# Designing a nanobody against a bacterial DNA polymerase beta domain

How can one binding surface cover greasy side chains without stranding the charges around them? That is the problem posed by this site on a bacterial protein's DNA polymerase beta domain, where leucines, valines and phenylalanines lie among acidic and basic residues. Burying a nonpolar group usually helps, while burying a polar one is costly unless it finds a partner.

The target sequence is: MAERKSTNKLSATKAKQDSLETMLQSLKESLPELQARYGVKSLGIFSSYVHGQQKKGSDLDLLVEFNEQAPVTLVGFVRLERELGKVVGRKVDLVERDTLKPVIGKRILEELIPV

The starting nanobody sequence is: QVQLQESGGGLVQAGGSLRLSCAASGNTDSINIMGWYRQAPGKERELVAGISGKRGPDYADSVKGRFTISRDNAKNTVYLQMNSLKPEDTAVYYCAVRVLSYGATPPSQTYWGQGTQVTVSS

Backbone model:
């Protein structure tokens, strides 16, 4: 009984871990091109996927920082968000580091998984 | 939780003007971005105009010089003034707001209005 219950939990946990790792790998593969096109300095995953609390179809929360001279406009930011969604195969909620209030920013940075 | 109340759509002749408005209510303290999207039949929804504290106002190339976004922070309301309207502007226009609220699940949430039809006749 315990082993069967543990096997079911392990299988579900492994599927969640594999999905996150697959998305992270896709992001890492795309990052150099995105850095060149958008001036991305850093990219990280946070929120529900870091905590294993994601549900099927949950948005992926990404934190972005741009190089100082990046020419990103608001329209460009939304375009980047859409492209990241295509890279990972689900809706992305892109958050810019510089727009975070200090308390929220500190909490997000503490849990961030860098790409 | 944010609720959006849109208004101002309708039928107008080419060259005419319309003004859309979208009032946000509820937990609006952490609204980060407010904007207007549009979706024509068979096309993807696209950002038309947006405003944020850091980046804005900003516009899609197809509407620059014709559309003006503005925000009344006291009312948490965003407006889209659409001038020199063309038949190609015909679409359902959606108000959207993005809220950042750490401790919520998810901590970043986008809320959408119900959409308002804009039809520009030639």
């Amino acid at each position: 009984m315990a082993e069967r219950k543990s096997t079911n939990k392990l299988s579900a946990t492994k599927a969640k871990q594999d999905s996150l790792e697959t998305m992270l790998q896709s992001l890492k593969e795309s990052l150099p091109e995105l850095q060149a096109r958008y001036g991305v300095k850093s990219l990280g995953i946070f929120s529900s996927y870091v905590h294993g609390q994601q549900k099927k179809g949950s948005d992926l929360d990404l934190l972005v920082e741009f190089n100082e001279q990046a020419p990103v406009t608001l329209v460009g930011f939304v375009r980047l968000e859409r492209e990241l969604g295509k890279v990972v195969g689900r809706k992305v909620d892109l958050v810019e580091r510089d727009t975070l209030k200090p308390v929220i920013g500190k909490r997000i940075l503490e849990e961030l998984i860098p790409v | 939780q944010v609720q959006l109340q849109e208004s101002g759509g309708g039928l107008v002749q080419a060259g005419g003007s319309l003004r859309l408005s979208c009032a946000a209510s509820g937990n609006t303290d952490s609204i980060n971005i407010m904007g207007w999207y549009r979706q024509a039949p068979g096309k993807e929804r696209e950002l038309v105009a947006g405003i944020s504290g850091k980046r804005g106002p900003d516009y899609a190339d197809s509407v620059k010089g014709r559309f003006t976004i503005s925000r009344d922070n006291a009312k948490n309301t965003v407006y889209l003034q659409m001038n020199s309207l063309k038949p190609e502007d015909t679409a359902v226009y959606y108000c959207a707001v993005r809220v950042l609220s750490y401790g919520a699940t998810p901590p970043s949430q986008t809320y959408w209005g119900q959409g308002t039809q804009v039809t520009v006749s030639s």

Residues are numbered sequentially along each chain, without an antibody numbering scheme, and CDR1, CDR2 and CDR3 are the nanobody's binding loops. Nothing here is measured in a lab: both the structures and the verdict on each change come from prediction. Each design modifies the incumbent, the best design so far, and is compared with it. Headings name binder residues.

## Glutamine in place of Tyr102

What happens when this CDR3 aromatic ring becomes an amide?

Result: The change is computed to be favorable, and the design becomes the incumbent. Tyrosine rests against the target's Ile104, Arg107 and Ile108. Glutamine keeps the Ile104 contact, reaches the target's Leu100 and Lys101, and hydrogen-bonds to the backbone of Thr99 and Lys101. This stretch of backbone seems to reward a polar partner.

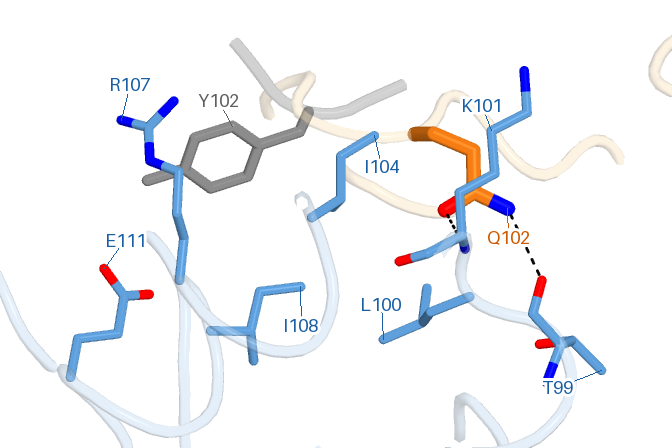
Glutamine in place of Tyr102 near the target's Thr99, Lys101 and Ile104, with the old side chain gray, the new one orange and target residues blue. Each close-up shows one of several predicted models, with close polar atoms joined by dashes; only those that persist from model to model count as bonds in the text.

## Tryptophan in place of Asp58, tyrosine in place of Gly103, glycine in place of Ser108

How does a design fare with new rings in CDR2 and CDR3 and one CDR3 side chain removed?

Result: It underperforms badly in silico, and no reliable binding arrangement is predicted. The binder's Gly103 and Ser108 only graze the target, but Asp58 hydrogen-bonds to the target's Thr73 and the backbone of Leu74 and Val75. Tryptophan cannot imitate that carboxylate, a plausible cause, though the three changes cannot be separated.

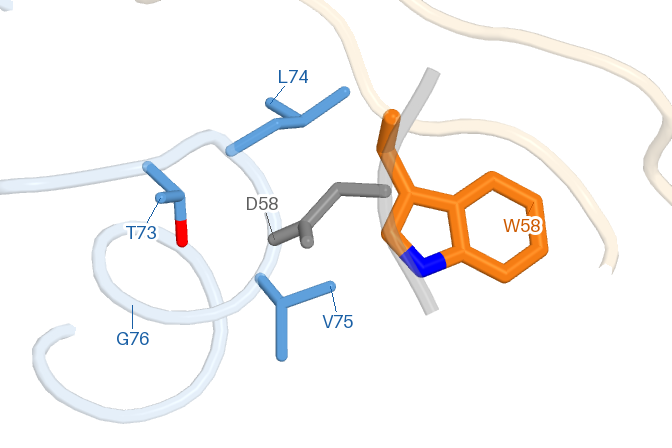
Tryptophan in place of Asp58 beside the target's Thr73, Leu74 and Val75.

## Tyrosine in place of Thr110

What does a longer, aromatic side chain do late in CDR3?

Result: This change is computed to be unfavorable. Threonine has no lasting contact, whereas tyrosine hydrogen-bonds to the target's Glu81, and the binder's Arg98 gains a bond to the target's Leu94 backbone. Meanwhile, the salt bridge from framework Glu44 to the target's Arg82 disappears. Whether that loss explains the outcome is unclear.

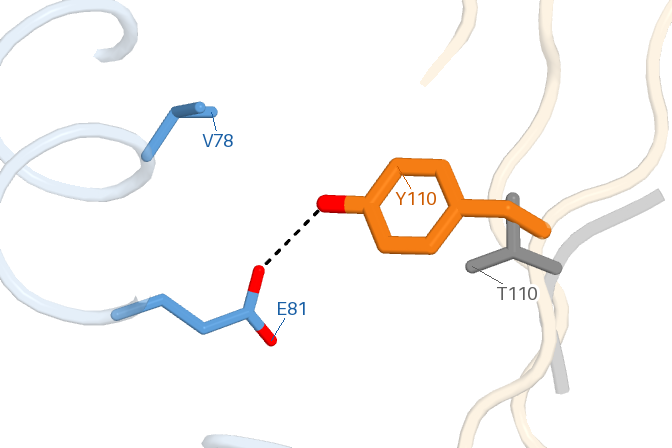
Tyrosine in place of Thr110 near the target's Val78 and Glu81.

## Arginine in place of Lys54, valine in place of Pro106 and Ser108

What comes of exchanging one basic residue for another in CDR2 while adding two valines to CDR3?

Result: The incumbent stays, as this design underperforms in silico. Arginine keeps lysine's salt bridges to the target's Glu96 and Asp98. Val106 makes only glancing contact, while Val108 settles against the target's Phe46, Asp61, Asp93 and Val95. However, the binder's Gln102 loses its bond to the target's Thr99 backbone, which may offset the new packing.

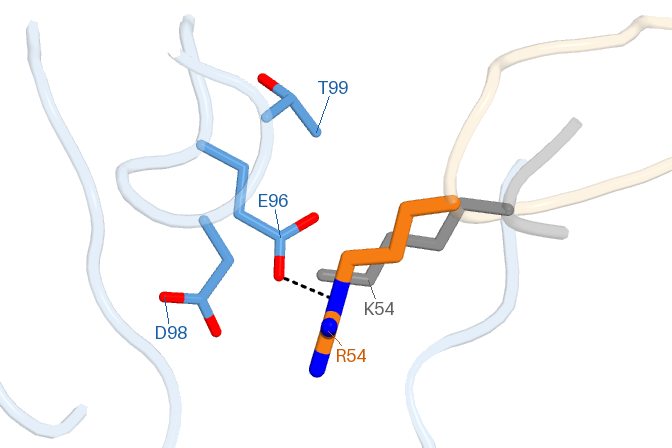
Arginine in place of Lys54 with the target's Glu96, Asp98 and Thr99.

## Tyrosine in place of Arg55, glycine in place of Thr105, tyrosine in place of Thr110

How does an aromatic residue in CDR2 combine with these two CDR3 changes?

Result: The combination is computed to be unfavorable. Like arginine, Tyr55 lies against the target's Val72, Thr73 and Leu74, but it gives up a bond to the Val72 backbone and trades the Glu96 salt bridge for a hydrogen bond. Gly105 drops a faint contact with the target's Ser47, and Tyr110 again reaches the target's Glu81. No single change can be blamed.

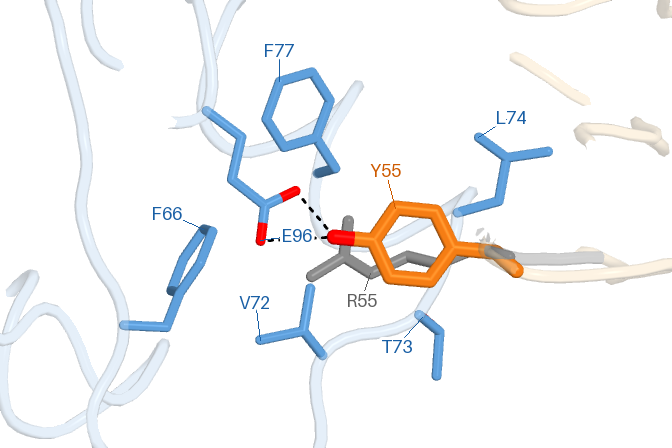
Tyrosine in place of Arg55 among the target's Val72, Thr73, Leu74 and Glu96.

## Leucine in place of Ile51, aspartate in place of Lys54, serine in place of Arg55

What follows from rewriting three CDR2 residues, two of them basic?

Result: The design is computed to be strongly unfavorable, with no dependable placement on the target. Ile51 only brushes the target's Leu74, but Lys54 and Arg55 supply the salt bridges to its acidic Glu96 and Asp98. Removing both positive charges and adding a negative one probably turns attraction into repulsion.

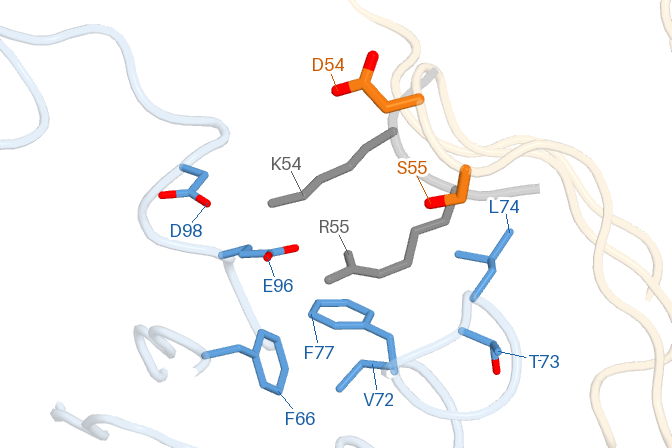
Serine in place of Arg55 and aspartate in place of Lys54, laid onto the earlier design's pose near the target's Leu74, Glu96 and Asp98.

## Valine in place of Gln102

How does a short, nonpolar side chain serve at this CDR3 position?

Result: It underperforms by a wide margin in silico. Valine touches only the target's Ile104, losing glutamine's bonds to the Thr99 and Lys101 backbone. Since this is the only change, it supports the inference that the position needs reach and hydrogen bonding.

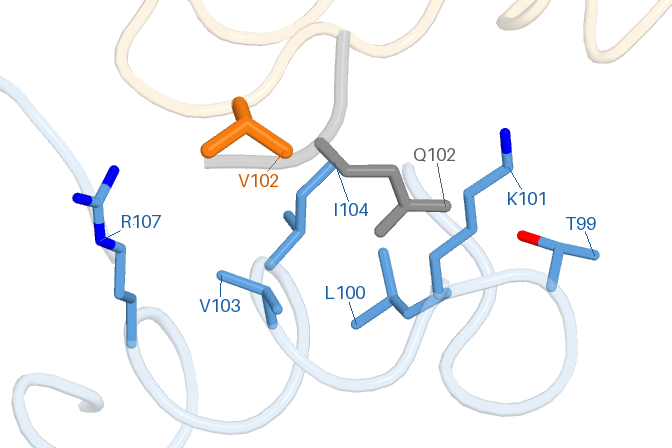
Valine in place of Gln102 near the target's Thr99, Lys101 and Ile104.

## Tyrosine in place of Arg55 and Thr110

What do the CDR2 and CDR3 tyrosines do when Thr105 is left alone?

Result: The pair is computed to be unfavorable, so Gly105 is not needed for a setback. Tyr55 again hydrogen-bonds to the target's Glu96, and Tyr110 to its Glu81. The binder's Arg98 gains the bond to the target's Leu94 backbone but loses its salt bridge to Glu81. Two neutral bonds may be poor payment for the salt bridges given up by positions 55 and 98.

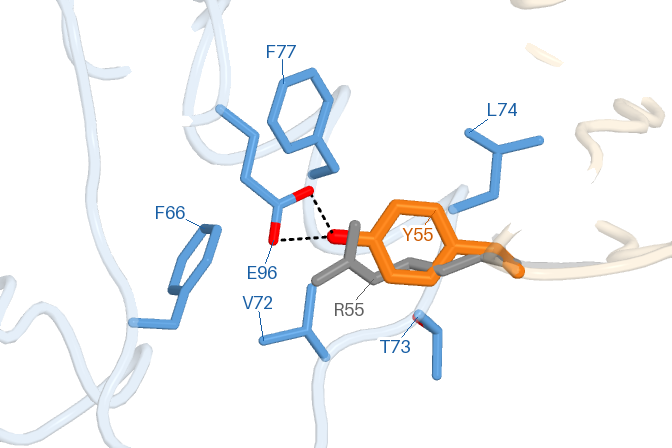
Tyrosine in place of Arg55 facing the target's Val72, Leu74, Phe77 and Glu96.

## Aspartate in place of Gly50, leucine in place of Ile51

What is the effect of changing two neighbors at the start of CDR2?

Result: A large drop follows in silico. Both original residues lightly touch the target's Leu74. Asp50 bonds to its backbone and presses on Thr73, while Leu51 loses contact. The binder shifts, breaking framework Leu47's packing on the target's Val75 and Val78 and the salt bridge from Glu44 to the target's Arg82. There may be too little room for a side chain at position 50.

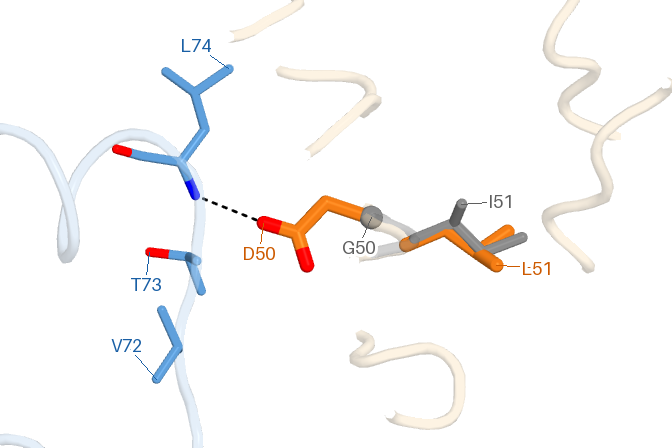
Aspartate in place of Gly50 and leucine in place of Ile51 near the target's Thr73 and Leu74, with the old binder laid onto the new pose.

## Tyrosine in place of Arg55, valine in place of Ser108, tyrosine in place of Thr110

What happens when a CDR3 valine accompanies the two tyrosines?

Result: This design outperforms the incumbent in silico, and all three changes carry forward. Val108 packs against the target's Asp93, which serine only skims. Tyr55 now lies against the target's Glu96 as well as bonding to it, and Tyr110 bonds to Glu81. The binder's Arg98 keeps its Glu81 salt bridge and adds contacts with the target's Phe77 and Leu94.

Valine is the sole difference from the two-tyrosine design, so it earns credit in this setting, perhaps by seating CDR3 more snugly. It does not guarantee a gain, having also appeared in the unfavorable design with Arg54 and Val106.

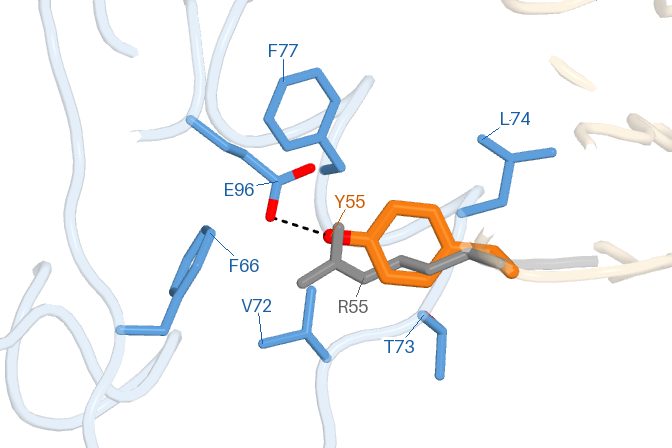
Tyrosine in place of Arg55 alongside the target's Thr73, Leu74, Phe77 and Glu96.

## Leucine in place of Ile51, lysine in place of Arg98, histidine in place of Gln102

How do three chemically modest changes across CDR2 and CDR3 fare?

Result: Together they are computed to be highly unfavorable. Leu51 still just grazes the target's Leu74. Lys98 keeps the bonds to the target's Glu81 and Leu94 but leaves Phe77. His102 rests on the target's Val103 and Ile104 without glutamine's backbone bonds, a likely contributor given the earlier result with valine there.

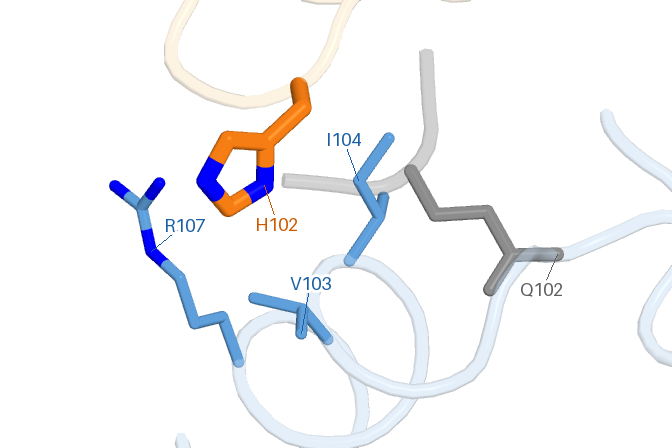
Histidine in place of Gln102 near the target's Val103, Ile104 and Arg107, with the old binder laid onto the new pose.

## Tryptophan in place of Gly103, glycine in place of Pro106

What if CDR3 gains bulk at one position and freedom at another?

Result: The design underperforms in silico. Neither original residue touches the target much; tryptophan finds no stable contact, and glycine only brushes the target's Asp61. Elsewhere, Tyr55 stops packing against the target's Glu96, and Arg98 against its Phe77. An altered loop shape could be responsible.

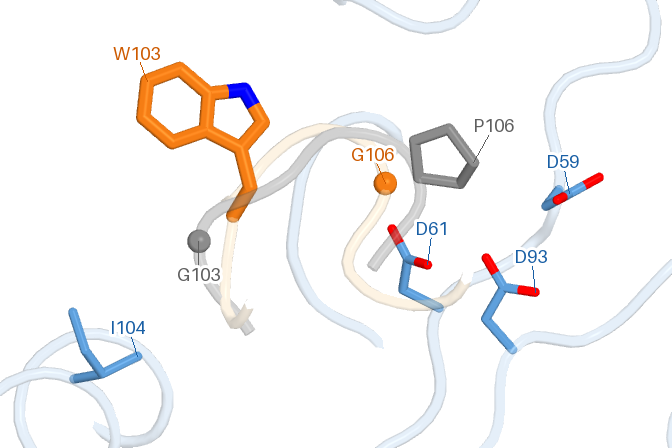
Glycine in place of Pro106 and tryptophan in place of Gly103, with the target's Asp59, Asp61, Asp93 and Ile104.

## Isoleucine in place of Pro57, valine in place of Pro106

How does the binder respond when prolines in CDR2 and CDR3 become branched, nonpolar residues?

Result: The pair is computed to be favorable, giving a new incumbent. Pro106 barely reaches the target's Asp59 and Asp93, whereas valine packs on its nonpolar Val95 and Leu100. The binder's Ile33 and Tyr55 also gain contact with the target's Phe77. Position 57 makes no lasting contact either way, so valine is the more visible explanation, but an indirect role for isoleucine remains possible.

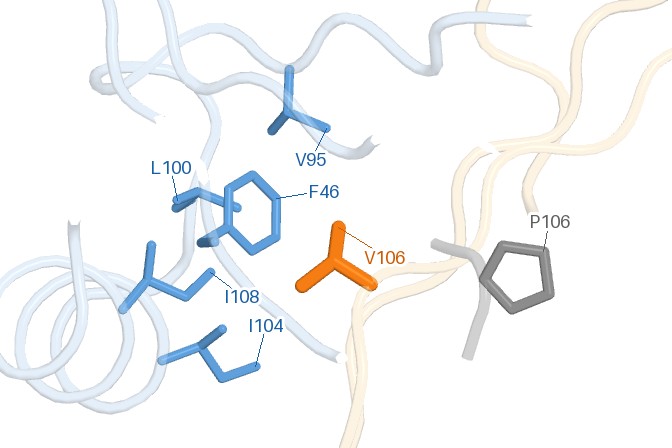
Valine in place of Pro106 near the target's Phe46, Val95 and Leu100, with the old binder laid onto the new pose.

## Threonine in place of Val99, serine in place of Ala104

What do two added hydroxyl groups do in CDR3?

Result: They underperform in silico. Position 99 stays clear of the target, while Ser104 loses alanine's backbone bond to the target's Arg107 and just touches Ser47. The binder's Leu100 and Val106 both leave the target's Val95, suggesting a looser hydrophobic fit.

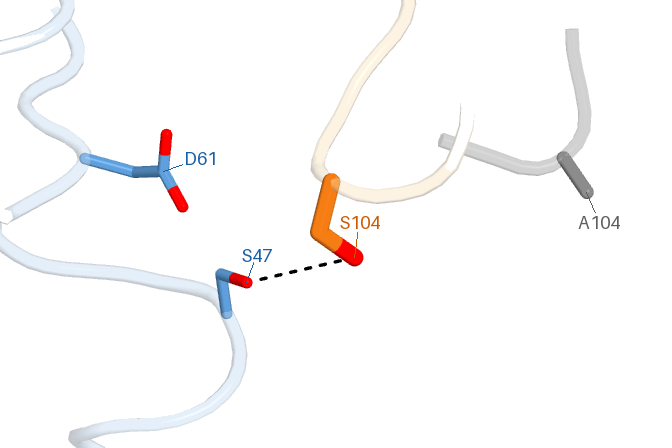
Serine in place of Ala104 near the target's Ser47 and Asp61, with the old binder laid onto the new pose.

## Arginine in place of Lys54, proline in place of Ala104

How does a larger basic group in CDR2 combine with a stiffer CDR3?

Result: The computed effect is about neutral, and the incumbent remains. Arginine preserves the salt bridges to the target's Glu96 and Asp98. Proline loses the backbone bond to the target's Arg107, so that bond appears dispensable here. Val106 gains contact with the target's Phe46, perhaps balancing reduced packing on its Phe77.

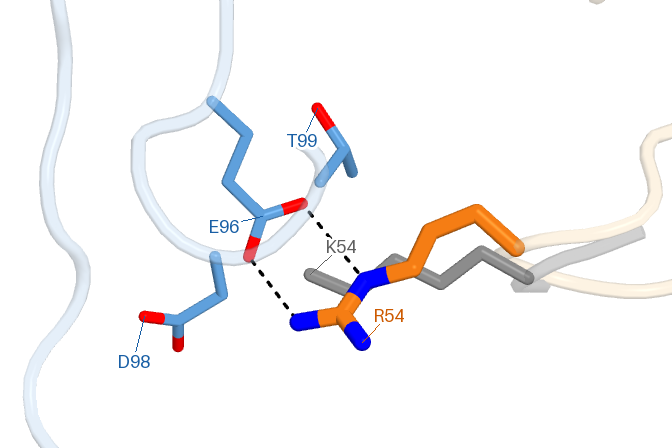
Arginine in place of Lys54 next to the target's Glu96, Asp98 and Thr99.

## Proline in place of Ile33, phenylalanine in place of Tyr59, glutamine in place of Tyr110

What follows from one change in each binding loop?

Result: The design falls far behind in silico. Pro33 keeps isoleucine's contact with the target's Leu74 but not Phe77, and Gln110 loses tyrosine's hold on the target's Glu81. Position 59 only grazes the target's Val75 with either ring. The first two changes are the likelier causes, though neither is isolated.

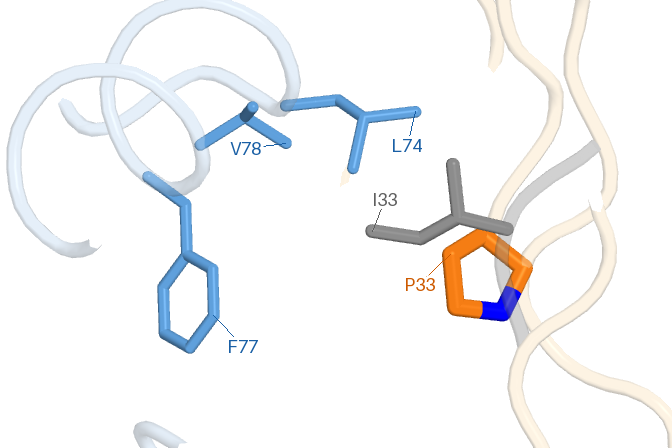
Proline in place of Ile33 by the target's Leu74, Phe77 and Val78.

## Phenylalanine in place of Asp58

How does a nonpolar ring compare with the CDR2 carboxylate beside the target's Leu74 and Val75?

Result: This single change is computed to be severely unfavorable. Phenylalanine still packs on both residues but loses the hydrogen bonds to their backbone and to Thr73. Aspartate probably caps the exposed backbone NH groups at the start of this target helix, which would also fit the result with tryptophan.

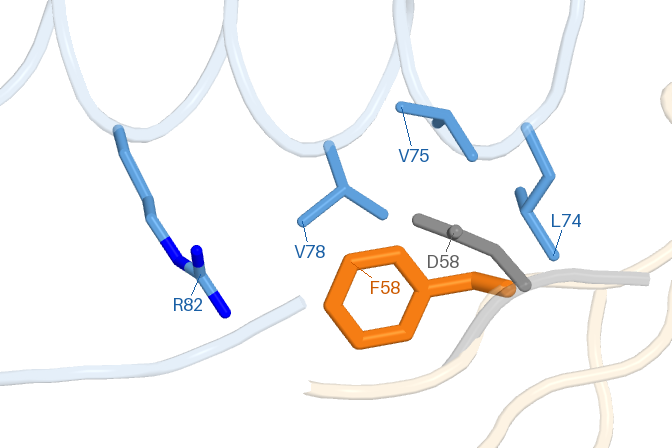
Phenylalanine in place of Asp58 near the target's Leu74 and Val75, with the old binder laid onto the new pose.

## The resulting design and the target's preferences

The best design overall carries Tyr55, Ile57, Gln102, Val106, Val108 and Tyr110. It far outperforms the starting nanobody in silico, and its interface is predicted with confidence.

Its sequence is: QVQLQESGGGLVQAGGSLRLSCAASGNTDSINIMGWYRQAPGKERELVAGISGKYGIDYADSVKGRFTISRDNAKNTVYLQMNSLKPEDTAVYYCAVRVLSQGATVPVQYYWGQGTQVTVSS

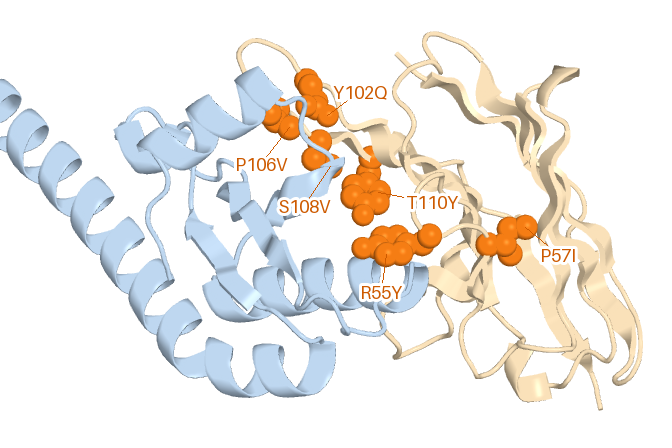
The whole final complex, with the target pale blue, the binder pale orange and the side chains that differ from the start as orange spheres.

The predictions most clearly favor two polar anchors on the binder: aspartate at 58 for the target's Thr73 to Val75, and glutamine at 102 for the backbone of its Thr99 and Lys101. They also favor matched charges, with a basic residue at 54 facing the target's Glu96 and Asp98, Arg98 facing its Glu81, and Glu44 facing its Arg82 and Lys86.

Around these, the binder's Ile33, Leu47 and Tyr55 cover the target helix from Leu74 to Val78, while its Leu100 and Val106 cover the target's Val95. The tyrosines at 55 and 110 are favored together only once Val108 joins them.

The predictions argue against aromatic rings at 58 and valine at 102. Less directly, because these changes come in groups, they disfavor removing CDR2's positive charges, crowding position 50 and adding bulk at 103. Nonpolar packing appears to help where it leaves the polar anchors intact.